A binder at this site has to meet an exposed strand edge, aromatic side chains and a mix of acidic and basic groups, all in competition with water. The target is a metallophosphoesterase family protein from Fibrobacterota, possibly a single domain of it.

Target sequence: MRYAIISDIHGNAEALSAVLNDISGRKVDSIICLGDVVGYYPDPEKCIELVKENADFCVAGNHDYAAIGRIDTQNFTYYAFAAMEWTKQNLSQKSKDFLKSLPLTIEKDGMFFTHSSPSNPQDWVYVFPDSEEAIFEAFNSLVYKLNFIGHTHWPSIMIQQDDRIVLHSDHLIKIDKECNYLINVGSVGQPRDFDSRSCYVIYDSGTTEITINRVTYDFKVTQDKIRENHLPQFLAERLEKGR

Starting minibinder, 75 residues: MFHFSEAALRPIVVFLARYRQANRDELESGTVLAYTLTLRRDARGRLEISVEPENERLREALEESELAPLAEERR

Co-folded model of the target and the binder:
Amino acid sequence: MRYAIISDIHGNAEALSAVLNDISGRKVDSIICLGDVVGYYPDPEKCIELVKENADFCVAGNHDYAAIGRIDTQNFTYYAFAAMEWTKQNLSQKSKDFLKSLPLTIEKDGMFFTHSSPSNPQDWVYVFPDSEEAIFEAFNSLVYKLNFIGHTHWPSIMIQQDDRIVLHSDHLIKIDKECNYLINVGSVGQPRDFDSRSCYVIYDSGTTEITINRVTYDFKVTQDKIRENHLPQFLAERLEKGR
Amino acid sequence: MFHFSEAALRPIVVFLARYRQANRDELESGTVLAYTLTLRRDARGRLEISVEPENERLREALEESELAPLAEERR
């Protein structure tokens, strides 16, 4: 089976549409969404509609919880907070009910899916490549060999080999059945790894390959929508820089 | 192979991310691994870091970078 794993859409409909078009050309059998469907960008309703229509499974991210009042936004940056207050005012009740329905984790076909970390999904821990304690804690909690996360907007393939954690630079790897994997699928709507292209992952269980994919989209359309909705200018500026 | 203590992890990760972005066309068109970053804890729980540059251009970039003086000698 071929799985497409998407995450951190953040109300960016231009990015999500481009990613769904790319997926449609790849003979994908199942689409799994790791959450943060909303937050930051000005198409939260459209992105929820697209996820409901195309994804077979979706877990909640911290912005999805914030949009329905399940977490405190006092620790959000000014920009994230302002965008979230706008988002709450621009979601239908039906869309809020969808977000309320999302689980924190999904287990499927020997794989584990969560937004932040397998260790304590509800704590929203960032597993960055430079966060060694978070990395080792996540790997110490694994039950499954294949684990998919988002949240950082930094794609990475982390592999546990004996007492070592290995990060490869390759965008394509073949799975070794003797290893544990923690795969960050990056961000559809707000990449932060210095590459402005949307990011998502394909796992093919037949070939046992994982591929990180980058998709160009017209972020200038997104930037115009940000300005038209009077959202903070920084949210528009960062899209071009992948920051 | 380059070896570092834990204080260098963040600078290494940023350096490698910028290198990957700057060379993305070449990396995406091939199957050649540009680098391997390895994290391990020693018996005292201290982080050991190694970077294996898989091509000569990355090796030279590392040797000329602000990371070079942070590299540790190996026995």
């Amino acid at each position: 089976m071929r799985y497409a794993i998407i995450s951190d859409i953040h109300g960016n409909a231009e990015a999500l549409s481009a990613v769904l078009n790319d997926i449609s050309g790849r003979k994908v059998d199942s689409i799994i969404c790791l959450g943060d469907v909303v937050g930051y960008y000005p198409d939260p309703e459209k992105c929820i509609e697209l996820v409901k229509e195309n994804a077979d499974f979706c877990v909640a991210g911290n912005h999805d919880y914030a949009a329905i009042g399940r977490i405190d936004t006092q620790n959000f940056t000014y920009y994230a907070f302002a965008a979230m207050e706008w988002t709450k005012q621009n979601l239908s009740q039906k869309s809020k009910d969808f977000l309320k329905s999302l689980p924190l984790t999904i287990e499927k076909d020997g794989m584990f899916f969560t937004h932040s970390s397998p260790s304590n999904p509800q704590d929203w821990v960032y597993v960055f490549p430079d966060s060694e304690e978070a990395i080792f804690e996540a790997f110490n909690s694994l039950v499954y060999k294949l684990n998919f996360i988002g949240h950082t907007h930094w794609p990475s393939i982390m592999i546990q080999q004996d007492d070592r954690i290995v990060l490869h630079s390759d965008h394509l790897i073949k799975i070794d059945k003797e290893c544990n994997y923690l795969i960050n699928v990056g961000s559809v709507g707000q990449p932060r790894d210095f590459d402005s292209r949307s990011c998502y992952v394909i796992y093919d269980s037949g070939t046992t390959e994982i591929t990180i994919n980058r998709v160009t989209y017209d972020f200038k359309v997104t930037q115009d929508k940000i300005r038209e909705n009077h959202l903070p200018q920084f949210l528009a500026e960062r899209l071009e820089k992948g920051r | 192979m380059f070896h570092f203590s834990e204080a260098a992890l963040r600078p290494i990760v940023v350096f490698l991310a910028r290198y990957r972005q700057a060379n993305r066309d070449e990396l995406e068109s091939g199957t050649v691994l540009a680098y391997t970053l390895t994290l391990r804890r020693d018996a005292r729980g201290r982080l050991e870091i190694s970077v294996e540059p898989e091509n000569e251009r990355l090796r030279e970039a590392l040797e000329e970078s602000e990371l070079a003086p942070l590299a540790e000698e190996r026995r």

Every structure and binding effect here is computed, not measured. The binder meets the target mainly through its first helix, its second strand and the loop between them. Each mutant is compared with the parent sequence, the best design so far. Swaps are always in the binder.

## Mutant 1

Q: Does L37→K + R41→L reduce binding to the target?

A: Yes, predicted binding falls sharply. In the parent sequence, strand residues L37 and R41 rest on target L167 and F136, respectively. The mutant cannot be placed reliably, so its contacts are unknown. A charge beside nonpolar L167 may be costly, but either swap could be responsible.

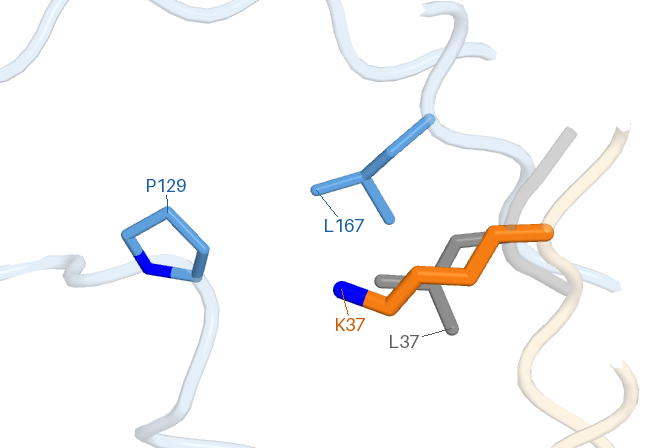
L37→K laid onto the parent's pose near target P129 and L167, with the old side chain gray, the new one orange and target residues blue. These views use one predicted model apiece and draw its polar contacts as dashes; a bond that most other predictions lack is treated as absent in the text.

## Mutant 2

Q: Does R24→F + T38→Y strengthen binding?

A: No, modelled binding gets weaker. On the helix, F24 still touches target R197 but cannot keep arginine's salt bridge to D195. On the strand, Y38 reaches target V166 as well as R164. The lost charge pair may outweigh the added packing.

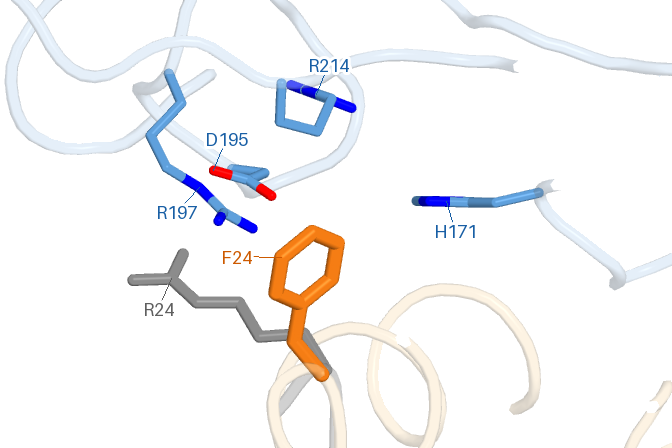
R24→F with target H171, D195, R197 and R214.

## Mutant 3

Q: How would V13→L + E28→D change the binder's engagement with the target?

A: It is expected to weaken engagement. Helix residue 13 stays against target P129 and D130 but loses W154. The shorter D28 keeps the salt bridge to target R197 without the backbone hydrogen bond to H171. Both swaps preserve chemical character, so shape and reach probably matter.

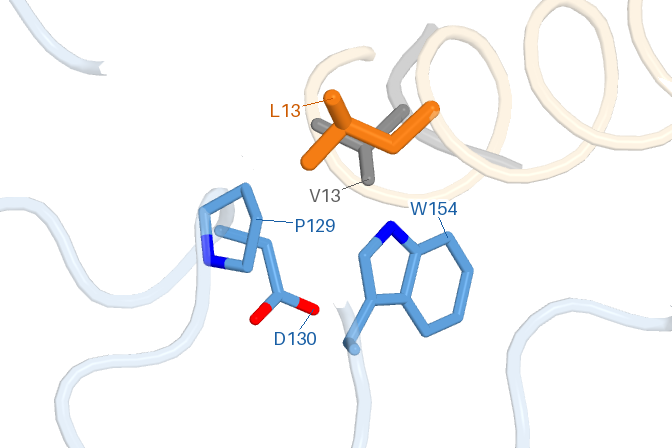
V13→L with target P129, D130 and W154.

## Mutant 4

Q: Does T31→G + V32→G reduce binding?

A: No, it increases predicted binding, and both swaps join the parent sequence. The old loop residues only graze target D170, and the glycines make no lasting contact. Contacts do not explain the gain, though glycine may let the loop bend with less strain.

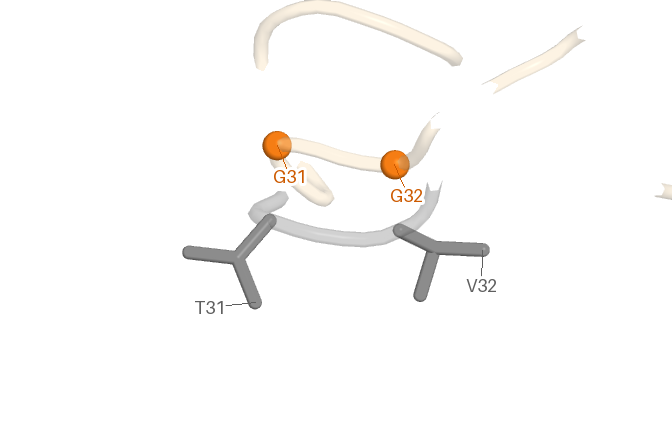
T31→G + V32→G in the binder's loop, with no target residue near enough to draw.

## Mutant 5

Q: Does L37→I + R40→N strengthen binding?

A: No, computed binding gets weaker. I37 preserves both the backbone hydrogen bond and the packing with target L167. Farther along the strand, the short, neutral N40 loses the salt bridge to target D163 and hardly reaches R164, making it the likelier cause.

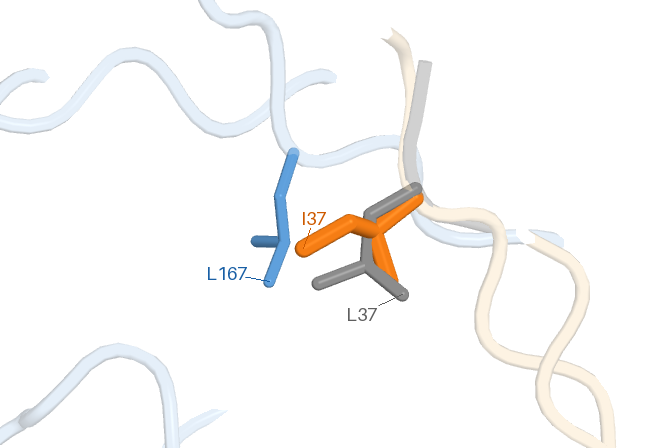
L37→I beside target L167.

## Mutant 6

Q: How would L33→K + L47→H change engagement?

A: It weakens predicted engagement. Loop residue L33 lies across target H168, S169 and D170, whereas K33 touches only D170 and forms no salt bridge. On the third strand, H47 still meets target E132 and F136, though its polar ring may suit F136 less well than leucine does.

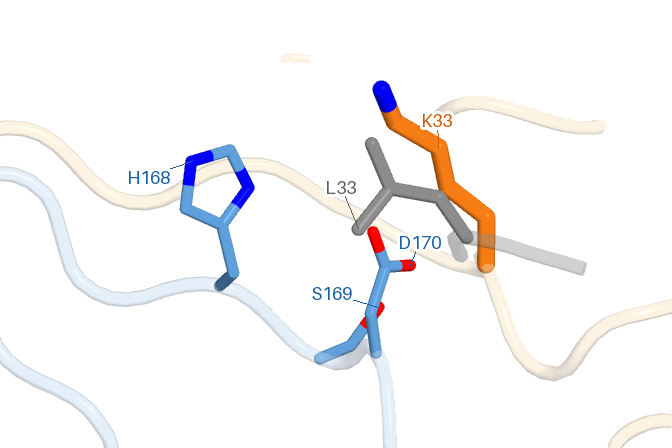
L33→K with target H168, S169 and D170.

## Mutant 7

Q: Does E6→R + L33→V reduce binding?

A: No, modelled binding holds, and the parent sequence stays. On the helix, R6 replaces a like-charge encounter with target E132 with a salt bridge. The smaller V33 keeps target D170 but loses H168 and S169. A gain and a loss may be cancelling.

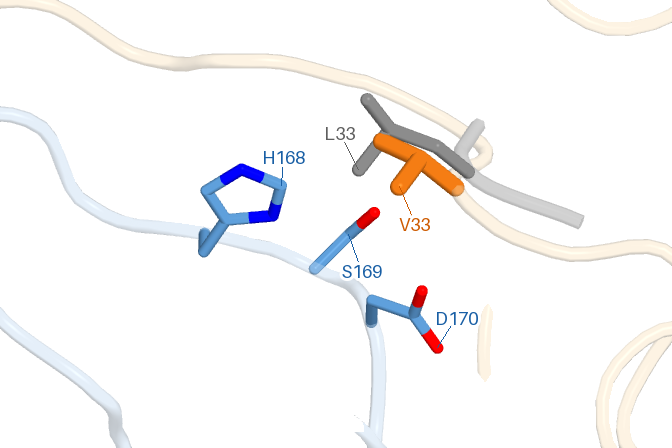
L33→V with target H168, S169 and D170.

## Mutant 8

Q: Does L37→F + T38→K strengthen binding?

A: No, binding is predicted to weaken. F37 retains the backbone bond and packing with target L167, while residue 38 shifts from target R164 to V166. Lysine may be repelled by R164, or the bulky ring may fit less comfortably at position 37.

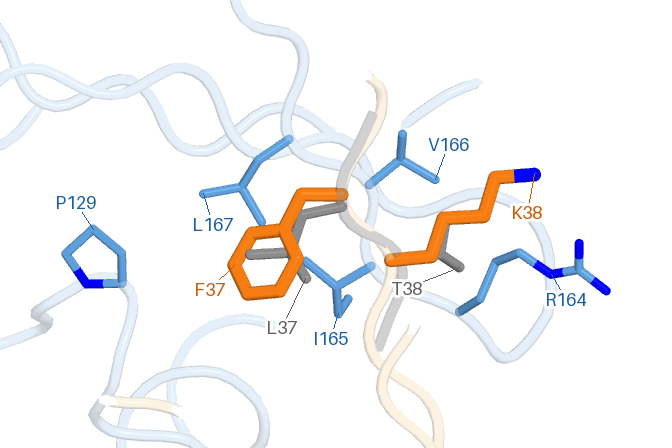
L37→F + T38→K with target P129 and R164 through L167.

## Mutant 9

Q: How would E6→R + L33→R change engagement?

A: It strengthens computed engagement, and both swaps enter the parent sequence. R6 again pairs with target E132. R33 gives up leucine's contact with target S169 but hydrogen-bonds to H168 and forms a salt bridge with D170. Only position 33 differs from mutant 7, so arginine there earns the advantage over valine, probably because its broad charged tip can engage both neighbours.

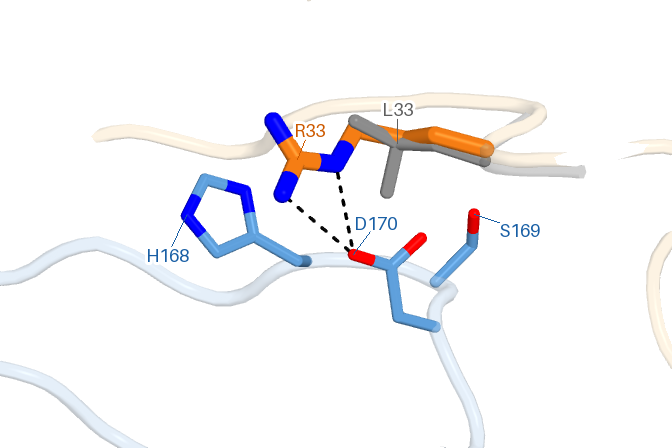
L33→R with target H168, S169 and D170.

## Mutant 10

Q: Does R18→L + Q21→E reduce binding?

A: No, predicted binding holds, and neither helix swap is kept. L18 still rests on target F194 and removes a positive charge near R243. E21 loses the hydrogen bond to the backbone of target F194 and sets an acid beside D195. One repulsion may simply replace another.

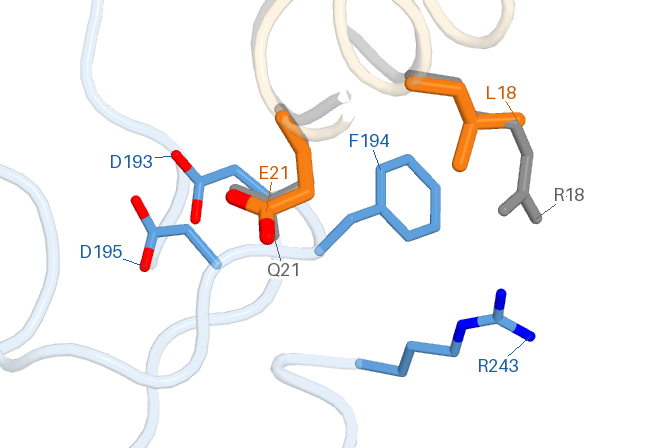
R18→L + Q21→E with target D193, F194, D195 and R243.

## Mutant 11

Q: Does Q21→M + L39→G strengthen binding?

A: No, modelled binding stays about the same, so the parent sequence stands. M21 lies against target F194 and D195 without glutamine's hydrogen bond. In the current parent, L39's steady contact is a backbone bond to target I165. Glycine keeps it, which may explain the tolerance.

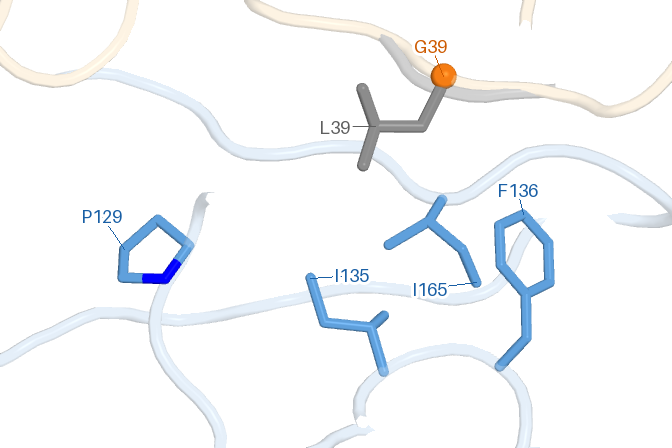
L39→G with target P129, I135, F136 and I165.

## Mutant 12

Q: How would Q21→E + G30→L change engagement?

A: It leaves predicted engagement essentially unchanged and is not retained. Here E21 trades the hydrogen bond to target F194 and contact with D195 for a salt bridge to R243, perhaps an even exchange. Loop position 30 has no stable target contact as either residue.

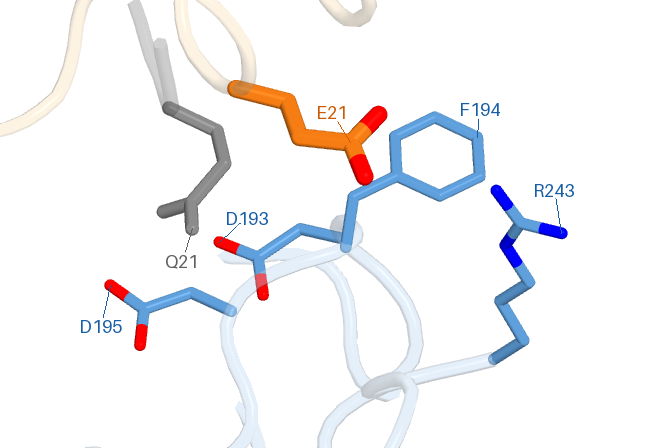
Q21→E with target D193, F194, D195 and R243.

## Mutant 13

Q: Does L27→V + A34→I reduce binding?

A: No, computed binding holds, and the parent sequence is unchanged. Helix residue 27 goes from brushing target H171 to a backbone hydrogen bond with it, while loop residue 34 keeps its backbone bond to target S169. Such bonds probably depend little on these side chains.

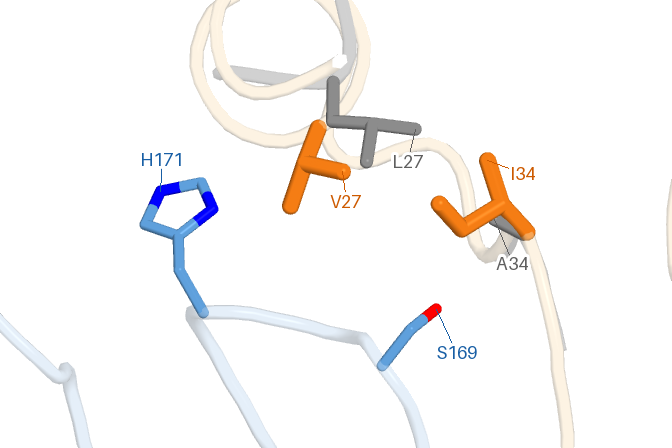
L27→V + A34→I with target S169 and H171.

## Mutant 14

Q: Does R18→E + Y35→F strengthen binding?

A: No, expected binding stays about the same, and neither swap carries forward. E18 still touches target F194 and removes the like charge near R243. On the strand, F35 preserves the backbone bonds and packing with target S169, suggesting that the tyrosine hydroxyl is dispensable.

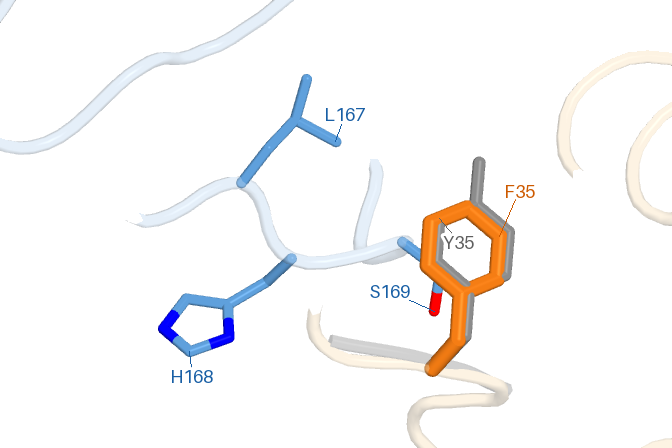
Y35→F with target L167, H168 and S169.

## Mutant 15

Q: How would R18→L + Y35→R change engagement?

A: It greatly weakens predicted engagement. R35 keeps the backbone bonds to target S169 but loses the ring's packing there. L18 stays on target F194, while binder A17 and Q21 no longer pack against it. Since R18→L is tolerated in mutant 10, Y35→R is the likelier cause, although it is not tested alone.

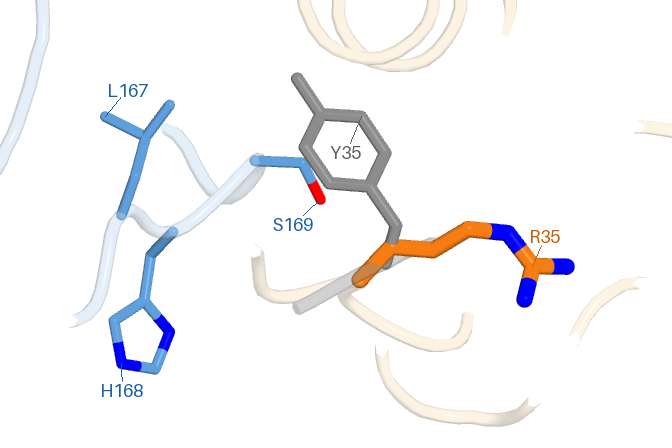
Y35→R with target L167, H168 and S169.

## Mutant 16

Q: Does L9→Y + R33→K reduce binding?

A: Yes, it reduces modelled binding. On the helix, Y9 keeps target D130, adds packing with P129 and E132, and hydrogen-bonds to the P129 backbone. K33, however, loses target H168 and the salt bridge to D170. As in mutant 6, positive charge alone seems insufficient at position 33.

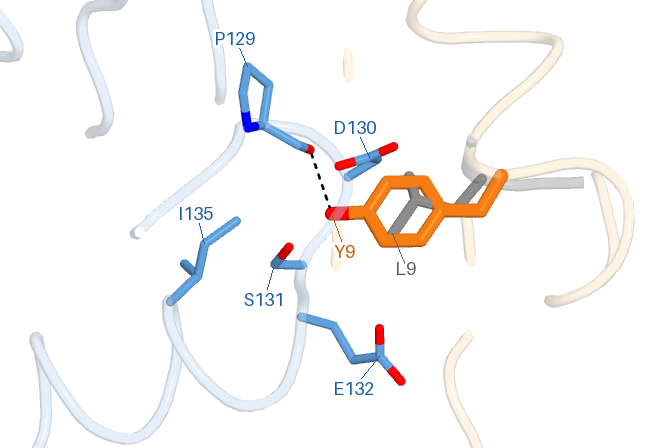
L9→Y with target P129, D130, S131, E132 and I135.

## Mutant 17

Q: Does Q21→N + T36→N strengthen binding?

A: No, predicted binding gets weaker. N21 preserves glutamine's contacts with target F194 and D195. Strand residue 36 loses its hydrogen bond and packing with target H168 and touches V166 instead. Binder R33 also loses H168, so disruption around that histidine is a plausible cause.

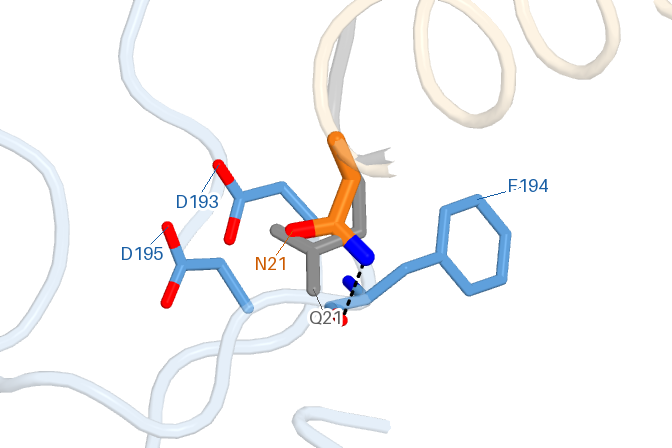
Q21→N with target D193, F194 and D195.

## The resulting design

The best design is mutant 9, which carries E6→R + T31→G + V32→G + L33→R and is predicted to bind far better than the start.

Final sequence: MFHFSRAALRPIVVFLARYRQANRDELESGGGRAYTLTLRRDARGRLEISVEPENERLREALEESELAPLAEERR

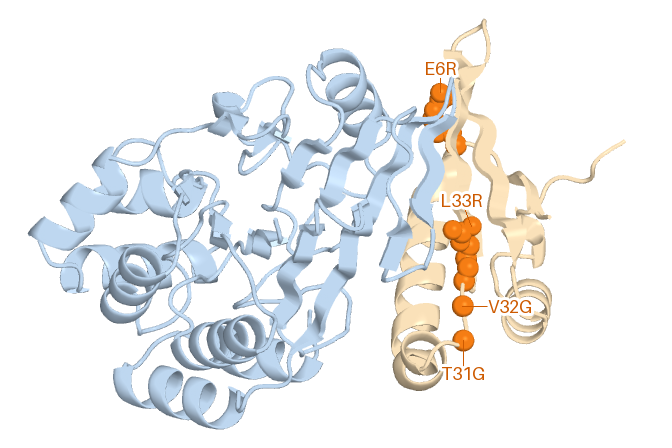
The final complex, with the target pale blue, the binder pale orange and side chains that differ from the start as orange spheres.

## What this target wants

The predictions favor a binder strand whose backbone at positions 35, 37 and 39 pairs with target S169, L167 and I165. An aromatic ring at 35 and leucine at 37 appear to suit this edge, with threonine at 36 meeting target H168. On the binder's helix, compact V13 and A17 cover target W154.

They also favor arginines facing the target's acids. The clearest case is binder R33 at target H168 and D170, preceded by a flexible glycine pair. Binder R6, R24 and R40 pair with target E132, D195 and D163, respectively, though their separate contributions are not isolated. Binder positions 18, 21, 27, 30, 34 and 39 tolerate some change without a predicted gain.

Judging from paired swaps, the predictions disfavor lysine at 33 or 37, arginine in place of the ring at 35, and the loss of the salt bridges at 24 or 40.